# Minibinder mutations against the DnaA C-terminal domain-containing protein

The target is the chromosomal replication initiator DnaA C-terminal domain-containing protein from Robiginitalea biformata.

Target sequence: MEELLQVISDYSRIPMDELREKTRVQRIIYYQFIFCYLALDQKIASAPDISRKLGRFDHSFARRSRRKIKEWLSYDKNLARDIQAIESTYYYRDRALIVRDLIGQMTWQQLSEIIDYAKSMGLETKAF

Starting binder sequence: MTEQDKQIVKAILLNVLGPGLGPQIEEMADRFMEVADEEDVRLLIEAAASAKSPKERRHKVKIQLDLAMESAEGFDVDDVFNAN

The predicted pose of the binder on its target:
Amino acid sequence: MEELLQVISDYSRIPMDELREKTRVQRIIYYQFIFCYLALDQKIASAPDISRKLGRFDHSFARRSRRKIKEWLSYDKNLARDIQAIESTYYYRDRALIVRDLIGQMTWQQLSEIIDYAKSMGLETKAF
Amino acid sequence: MTEQDKQIVKAILLNVLGPGLGPQIEEMADRFMEVADEEDVRLLIEAAASAKSPKERRHKVKIQLDLAMESAEGFDVDDVFNAN
């Protein structure tokens, strides 16, 4: 949850502490709705936990927010673009961490095999 | 917020939803006055004015109402918009 909220904070330029609070500011609510949608879609946490992360004690807030986003996606290209950008950034952030953790566990033989595979896909190493 | 702000909100809602939903529009306007502020009125006007078609106006107005009235307990914007 924290990782996804940080991605949204960076994308929207809204500080993390403002995103965590119940608010009436429409621009902040918009990104809070996106957070609920992605967190439920990616099964990151329960709807009550997601709602509490945003300073809301109404357990239905996260599900209501997802319903609104699903509706808006049927006619709002700007929303679709925002969601795709946020989701892509979050996906690459998570994968990079997983790869780093896996690499730290590999033997020299396993590393050599991974390097060969990556080169077979057209990836290149930087000169040192 | 003023009685003129409420009349502006009602006029926008009548344009988007039609006259057949008069009681629902009145209730929504009352709840909007309770939970929204002057900036929410400005954003609603901007959404309605910037639309290039009645369909786009309905969509833009719906989004602004969803955002402005998120905190309106016991009232669901969707109930009014899906009444037709």
């Amino acid at each position: 949850m924290e990782e996804l909220l940080q991605v949204i904070s960076d994308y929207s330029r809204i500080p993390m502490d403002e995103l965590r609070e119940k608010t009436r500011v429409q621009r902040i609510i918009y990104y809070q709705f996106i957070f609920c949608y992605l967190a439920l879609d990616q099964k990151i946490a329960s709807a009550p936990d997601i709602s509490r992360k945003l300073g809301r004690f109404d357990h239905s807030f996260a599900r209501r927010s997802r319903r609104k986003i699903k509706e808006w996606l049927s006619y709002d290209k700007n929303l679709a673009r925002d969601i795709q950008a946020i989701e892509s950034t979050y996906y690459y952030r998570d994968r990079a961490l997983i790869v780093r953790d896996l690499i730290g566990q590999m033997t020299w033989q396993q590393l050599s095999e991974i390097i060969d595979y990556a080169k077979s896909m057209g990836l290149e190493t930087k000169a040192f | 917020m003023t009685e003129q702000d409420k009349q502006i909100v009602k006029a926008i809602l009548l344009n988007v939803l039609g006259p057949g939903l008069g009681p629902q529009i009145e209730e929504m306007a009352d709840r909007f006055m309770e939970v929204a502020d002057e900036e929410d009125v400005r954003l609603l006007i901007e959404a309605a004015a910037s639309a290039k078609s009645p369909k786009e106006r309905r969509h833009k107005v719906k989004i602004q109402l969803d955002l402005a009235m998120e905190s309106a307990e016991g009232f669901d914007v969707d109930d009014v918009f899906n009444a037709n």

All structures and binding effects described here are computed, and none has been measured.

Candidate 1. Compared with the starting design, which is the first reference, D40→S gives stronger predicted binding. In the binder's third helix, D40 forms a salt bridge with target R24 and a hydrogen bond to target Q26. Serine keeps the hydrogen bond and gives up the salt bridge, and elsewhere binder E70 loses its pairing with target R56. These losses do not explain a gain, though a small neutral hydroxyl may be easier to fit beside Q26 than a carboxylate, which is costly to strip of water. D40→S is carried forward into the new reference.

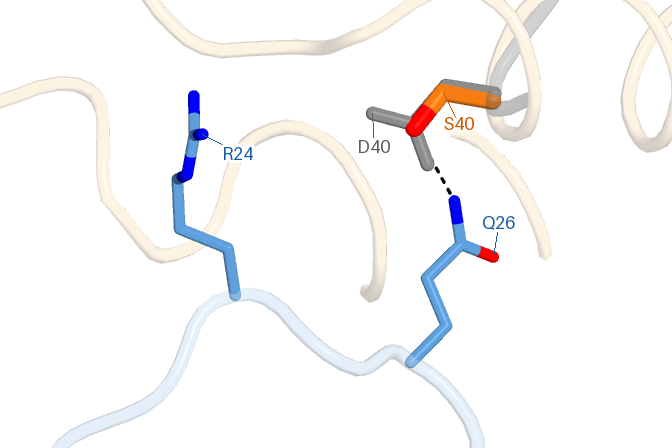
D40→S beside target R24 and Q26, with the old side chain in gray, the new one in orange and the target's residues in blue. Only one of the repeated predictions is pictured each time, with dashes for its possible hydrogen bonds; the text counts only contacts that most of the models share.

Candidate 2. Together, I45→T and S71→N appear to improve predicted binding. Position 45, in the binder's third helix, has no lasting contact with the target as either residue. In the loop after the fourth helix, S71 only grazes target T23 and R24, whereas the longer asparagine amide hydrogen bonds to the T23 backbone and to R56. Those bonds are a plausible source of the gain, but neither mutation is tested alone, so the credit stays with the pair. Both enter the reference.

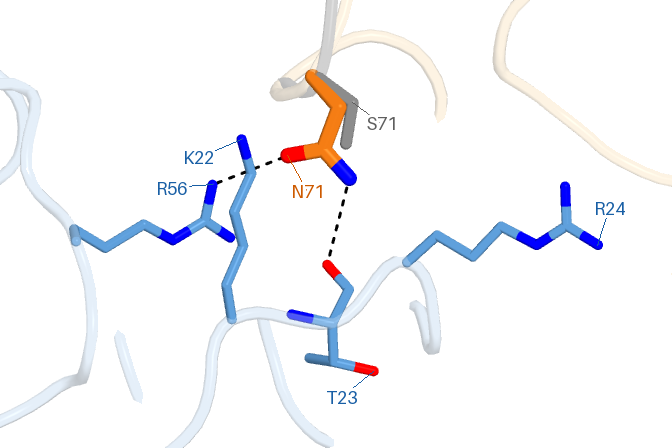
S71→N with target K22, T23, R24 and R56.

Candidate 3. With K62→E, the binder is predicted to hold the target far more loosely than the reference does. K62, in the binder's fourth helix, forms a salt bridge with target E71. The variant has no reliable docked structure, so its contacts are unknown. Reversing the charge probably turns an attraction to E71 into a repulsion. The reference keeps K62.

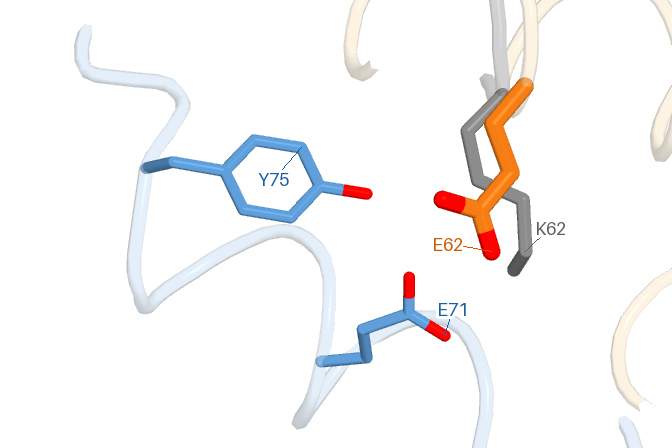
K62→E laid onto the reference pose, with target E71 and Y75.

Candidate 4. Predicted affinity for the S40→N variant stays about the same. The serine's hydrogen bond to target Q26 gives way to a faint touch from asparagine, while the backbone of binder V35 gains a hydrogen bond to target R24. One bond may offset the other. Asparagine is close in size to the original aspartate, which suggests that being neutral matters more here than being as small as serine. The reference is unchanged.

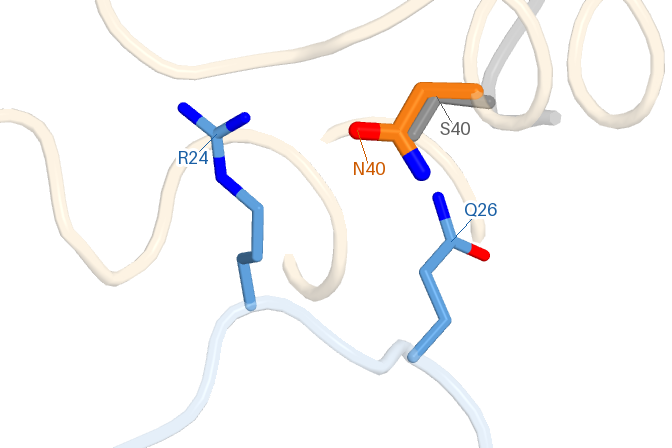
S40→N with target R24 and Q26.

Candidate 5. The Q64→M variant is predicted to be about as good a binder as the reference. Glutamine at this position in the binder's fourth helix only brushes target Q26, and methionine does the same. Exchanging a polar amide for a nonpolar chain of similar length seems to matter little when neither engages the target much. Q64 is retained.

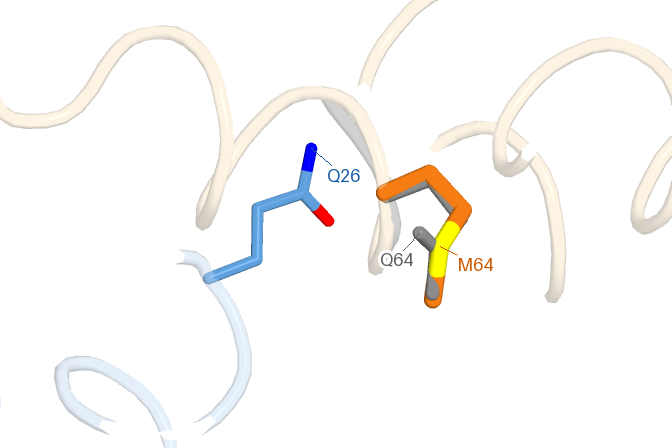
Q64→M beside target Q26.

Candidate 6. K62→V with I63→V, set against the reference, gives much weaker predicted binding. In the reference, these neighbors in the fourth helix do different jobs: K62 pairs with target E71, and I63 rests against target W72, Y75 and D76. The variant cannot be placed on the target with confidence. Valine removes the charge at 62 and shortens the nonpolar side chain at 63, and it is also a relatively poor helix former. Any of these could contribute, and the two mutations cannot be judged separately. Neither is kept.

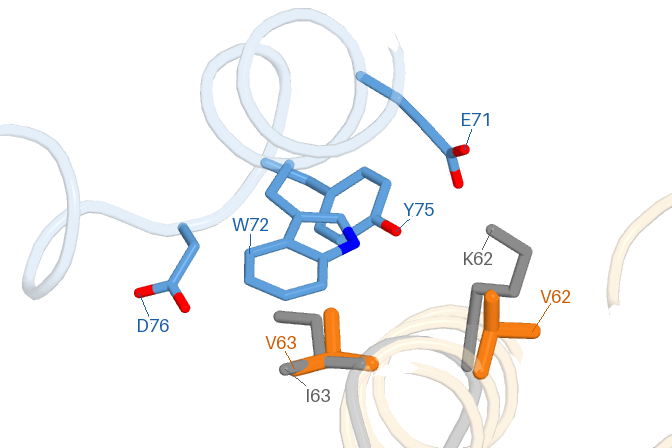
K62→V and I63→V laid onto the reference pose, with target E71, W72, Y75 and D76.

Candidate 7. L67→I appears to impair binding in the prediction. From the binder's fourth helix, L67 reaches into a largely nonpolar patch formed by target Q26, I29, Y30, F33 and W72. Isoleucine meets the same residues except F33. It has leucine's volume but branches closer to the backbone, so it probably fills the site less well. Elsewhere, the backbones of binder A36 and A68 gain hydrogen bonds to target R24 and Q26 respectively, and binder D37 settles against R24, but these do not make up the difference. L67 stays.

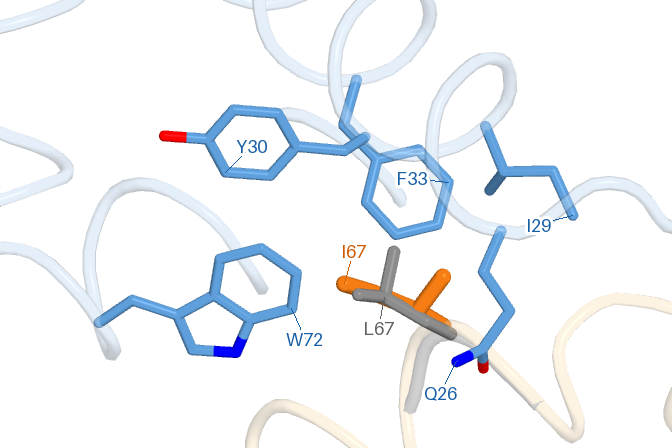
L67→I among target Q26, I29, Y30, F33 and W72.

Candidate 8. Here the mutation is D66→M, and the result is a far looser predicted binder than the reference. D66, in the fourth helix, lies against target K68 and W72 and hydrogen bonds to W72, although it is also near the like charge of target E71. No dependable pose emerges for the variant. Methionine would relieve that repulsion, but it is a poor hydrogen bond acceptor and offers no negative charge to K68. The aspartate's polar interactions seem to be worth more than the cost of sitting near E71, and it remains in the reference.

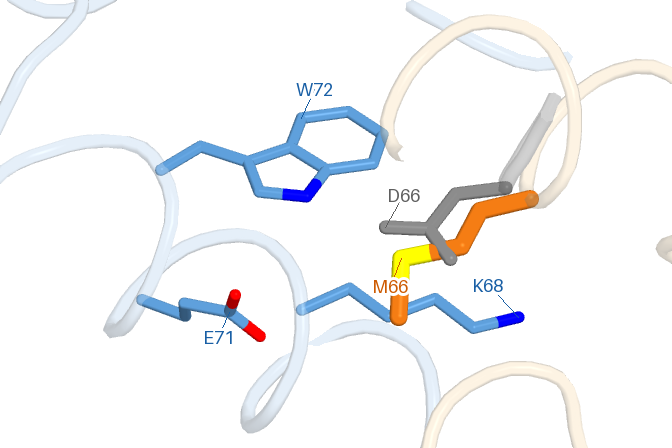
D66→M with target K68, E71 and W72.

Candidate 9. Predicted affinity goes down for E70→Y. In the loop after the binder's fourth helix, E70 lies along target F33 and F61 and forms a salt bridge with target R64. Tyrosine keeps the aromatic neighbors, adds contact with R56 and R64, and replaces the salt bridge with a hydrogen bond to R64. Binder D78 also gains a salt bridge with target K68. Since the wider contact does not pay off, this arginine-rich part of the target probably prefers a negative charge to a larger ring. The mutation is dropped.

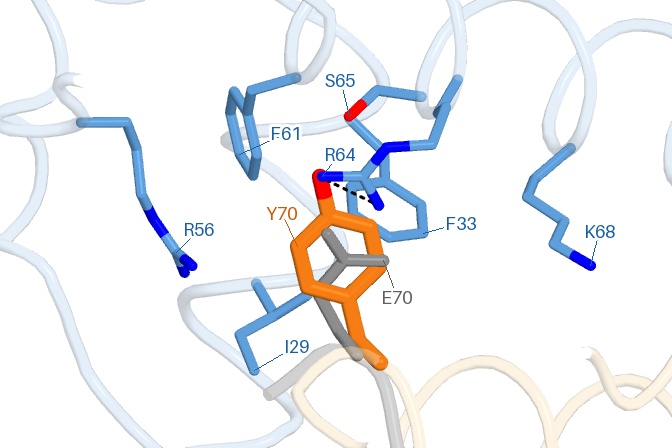
E70→Y with target I29, F33, R56, F61, R64, S65 and K68.

Candidate 10. The S40→R variant is predicted to be a much worse binder than the reference. Serine's hydrogen bond to target Q26 is lost, and arginine instead leans on Q26 and hydrogen bonds to the backbone of target R24. The lost bond alone is an unlikely cause, since asparagine gives it up without penalty. More probably, a long, positively charged side chain is unwelcome so close to R24. Both charged residues tried at 40 fare worse than the neutral ones, and S40 is kept.

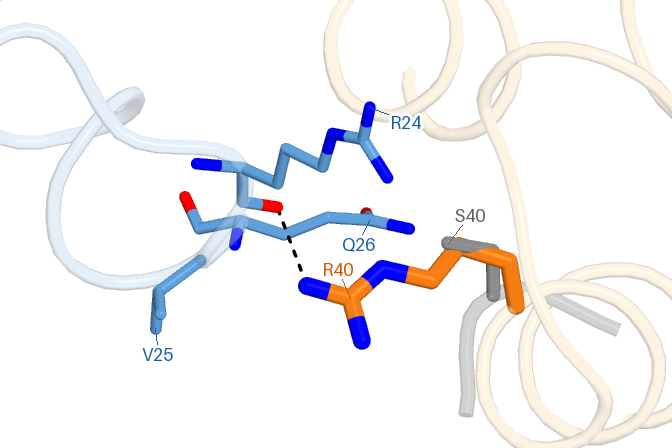
S40→R with target R24, V25 and Q26.

Candidate 11. L67→Y versus the reference: far weaker predicted binding. Leucine fits among target Q26, I29, Y30, F33 and W72, but the tyrosine variant has no trustworthy docked arrangement. A rigid ring tipped with a hydroxyl is probably too large and too polar for this space, despite the aromatic residues around it. Taken with the isoleucine result, this suggests that the site selects for shape as well as nonpolar character. The reference keeps leucine.

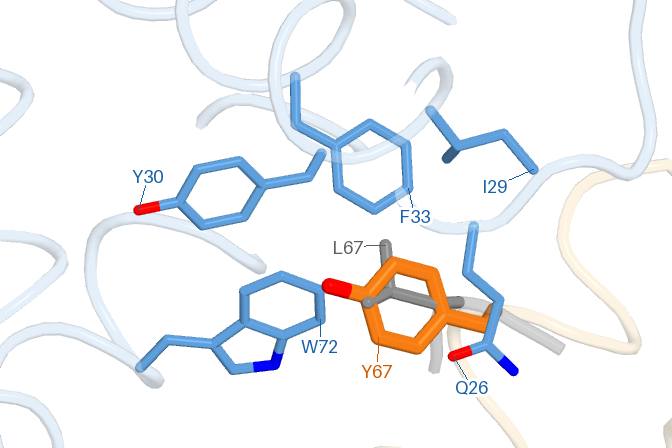
L67→Y among target Q26, I29, Y30, F33 and W72.

Candidate 12. D37→T appears to strengthen predicted binding. Position 37 lies in the loop between the binder's second and third helices, where aspartate makes only glancing contact with target R24. Threonine sits more closely against that arginine, and binder Q64 gains a hydrogen bond to target Q26. An arginine has a nonpolar stem as well as a charged tip, so threonine's methyl group may offer it more than an aspartate that forms no salt bridge. The candidate becomes the reference.

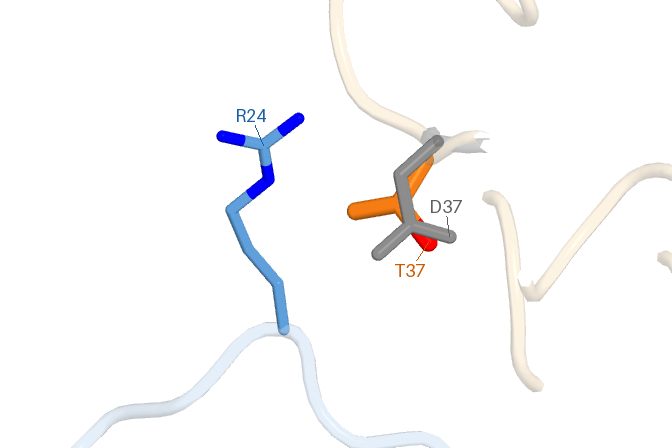
D37→T beside target R24.

Candidate 13. The mutation under test is K62→W, which yields a far looser predicted binder than the reference. Lysine's salt bridge with target E71 cannot be made by tryptophan, and the variant's position on the target is unresolved. Target Y75 is nearby, but an aromatic partner for it does not seem to substitute for the positive charge, and the ring's bulk may be a further problem. K62 is retained.

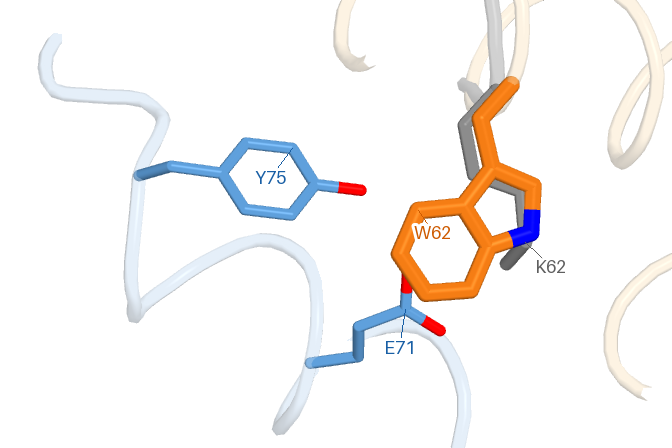
K62→W laid onto the reference pose, with target E71 and Y75.

Candidate 14. For I63→L, predicted affinity falls. Isoleucine in the fourth helix touches target W72, Y75 and D76, while leucine keeps W72 and D76 but loses Y75. Moving the branch point outward apparently leaves the tyrosine uncovered. This mirrors position 67, where the opposite swap also loses an aromatic neighbor: the two isomers are not interchangeable at either site. The reference keeps I63.

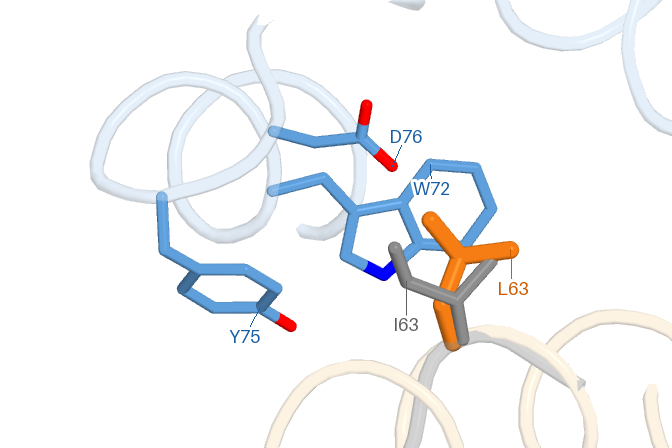
I63→L with target W72, Y75 and D76.

Candidate 15. The D66→E variant is modelled as a worse binder than the reference. Glutamate reproduces the aspartate's contacts, lying against target K68 and W72, hydrogen bonding to W72 and remaining near E71. The binder's own D76 also gains a salt bridge with target R67. The contacts therefore do not account for the decline, though a longer, more flexible side chain may be costlier to hold in place. The penalty is milder than with methionine, consistent with a useful carboxylate here. D66 stays.

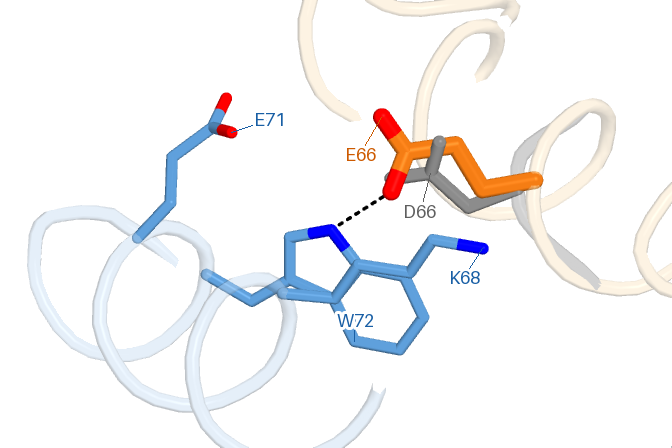
D66→E with target K68, E71 and W72.

Candidate 16. Relative to the reference, H59→V gives weaker predicted binding. Both residues, in the binder's fourth helix, rest against target Y75, so no lost partner explains the result. Histidine's flat ring may simply suit the tyrosine better than a short, branched side chain does. The mutation is not carried forward.

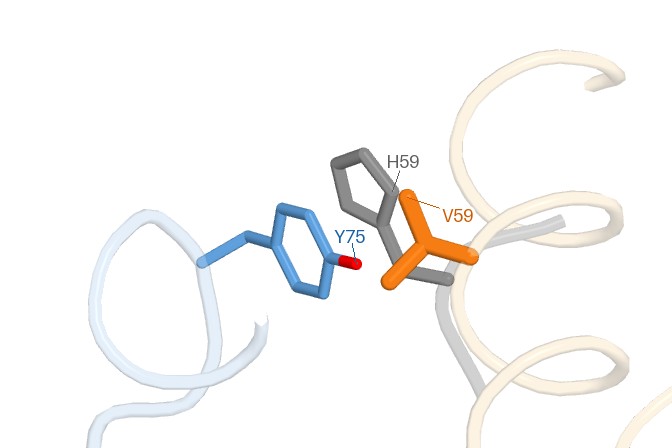
H59→V beside target Y75.

Candidate 17. K62→E, now made on the reference that carries T37, appears to impair predicted binding severely. This time the variant has a modelled pose, in which the salt bridge with target E71 is replaced by two negative charges close together. Binder D66 is no longer close to E71, but that relief does not rescue the design. The pose supports the repulsion proposed for candidate 3, and the reference again keeps lysine.

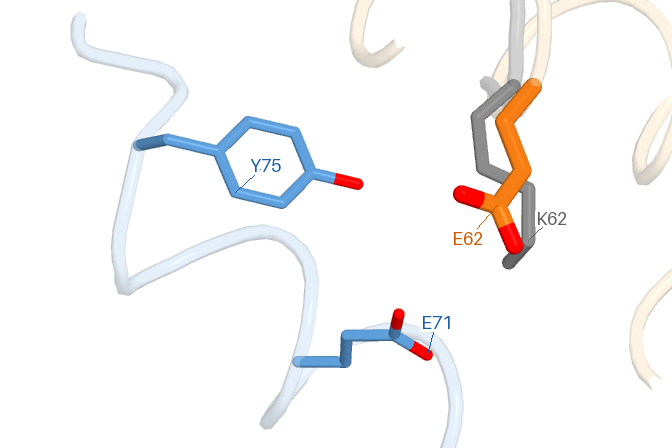
K62→E with target E71 and Y75.

Candidate 18. Combining D66→V with L67→A produces a much looser predicted binder than the reference. Valine cannot make the hydrogen bond from binder D66 to target W72, and alanine is too short to fill the space L67 occupies among target Q26, I29, Y30, F33 and W72. No confident placement is found for the variant. Both positions are sensitive to other single mutations, so both may contribute, in unknown shares. Neither mutation is kept.

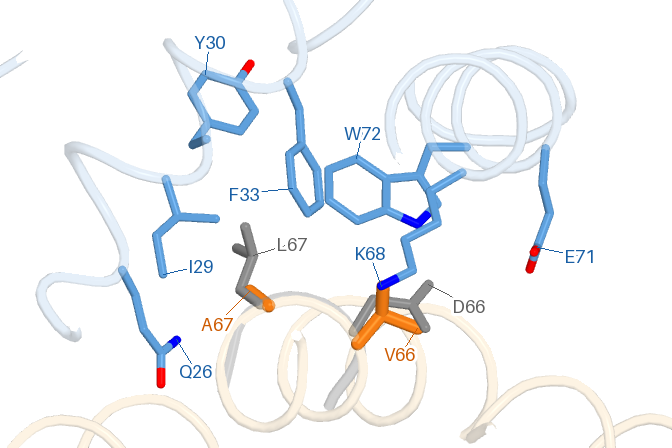
D66→V and L67→A laid onto the reference pose, with target Q26, I29, Y30, F33, K68, E71 and W72.

Candidate 19. Predicted affinity drops sharply for A36→R with A68→H. The backbone of A36, in the loop after the binder's second helix, hydrogen bonds to target R24, whereas R36 hardly reaches it. Position 68, in the fourth helix, only skims target Q26 as either residue, and binder S40 loses its hydrogen bond to Q26. A positive charge near R24 or added bulk near Q26 could unsettle this region, but the effects cannot be separated. Both alanines remain.

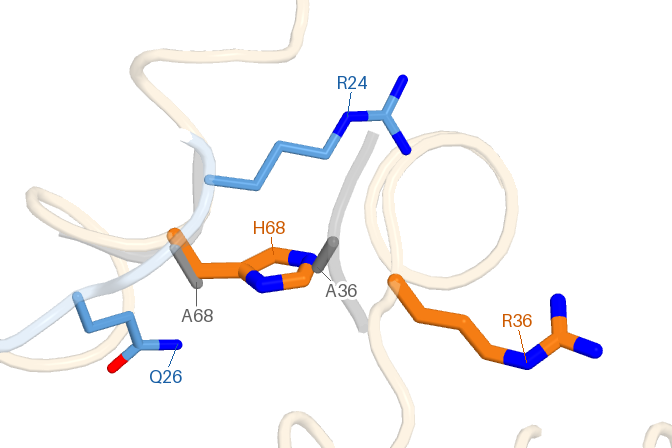
A36→R and A68→H with target R24 and Q26.

The best design overall is candidate 12, which carries D37→T, D40→S, I45→T and S71→N. It is predicted to bind far better than the starting design, and its interface is modelled with confidence.

Final binder sequence: MTEQDKQIVKAILLNVLGPGLGPQIEEMADRFMEVATEESVRLLTEAAASAKSPKERRHKVKIQLDLAMENAEGFDVDDVFNAN

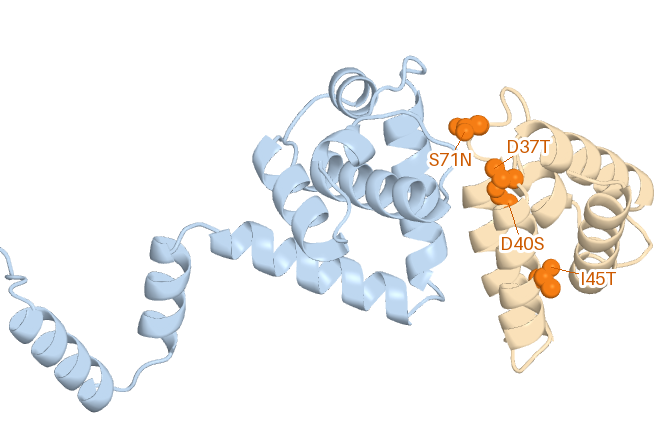
The whole final complex, with the target in pale blue, the binder in pale orange and the side chains that differ from the start as orange spheres.

For this target, the predictions favor an interface carried by the binder's fourth helix, with closely matched side chains around target W72. They prefer leucine at 67 for the patch that includes I29, Y30 and F33, isoleucine at 63 to reach both W72 and Y75, and histidine at 59 against Y75. Around these, they favor lysine at 62 opposite target E71, a short aspartate at 66 hydrogen bonding to W72, and glutamate at 70, which pairs with target R64 and K68 in the final model.

Near target R24 and Q26, the predictions favor small, neutral polar residues: threonine at 37 and serine or asparagine at 40, with the backbone of binder V35 and A36 hydrogen bonding to R24. Asparagine at 71 bonds to target T23 and R56, although its benefit is seen only together with T45. The changes they disfavor are removing or reversing the charge at 62, placing arginine beside R24, swapping leucine and isoleucine at 63 or 67, lengthening or neutralizing the aspartate at 66, and putting tyrosine at 67 or 70.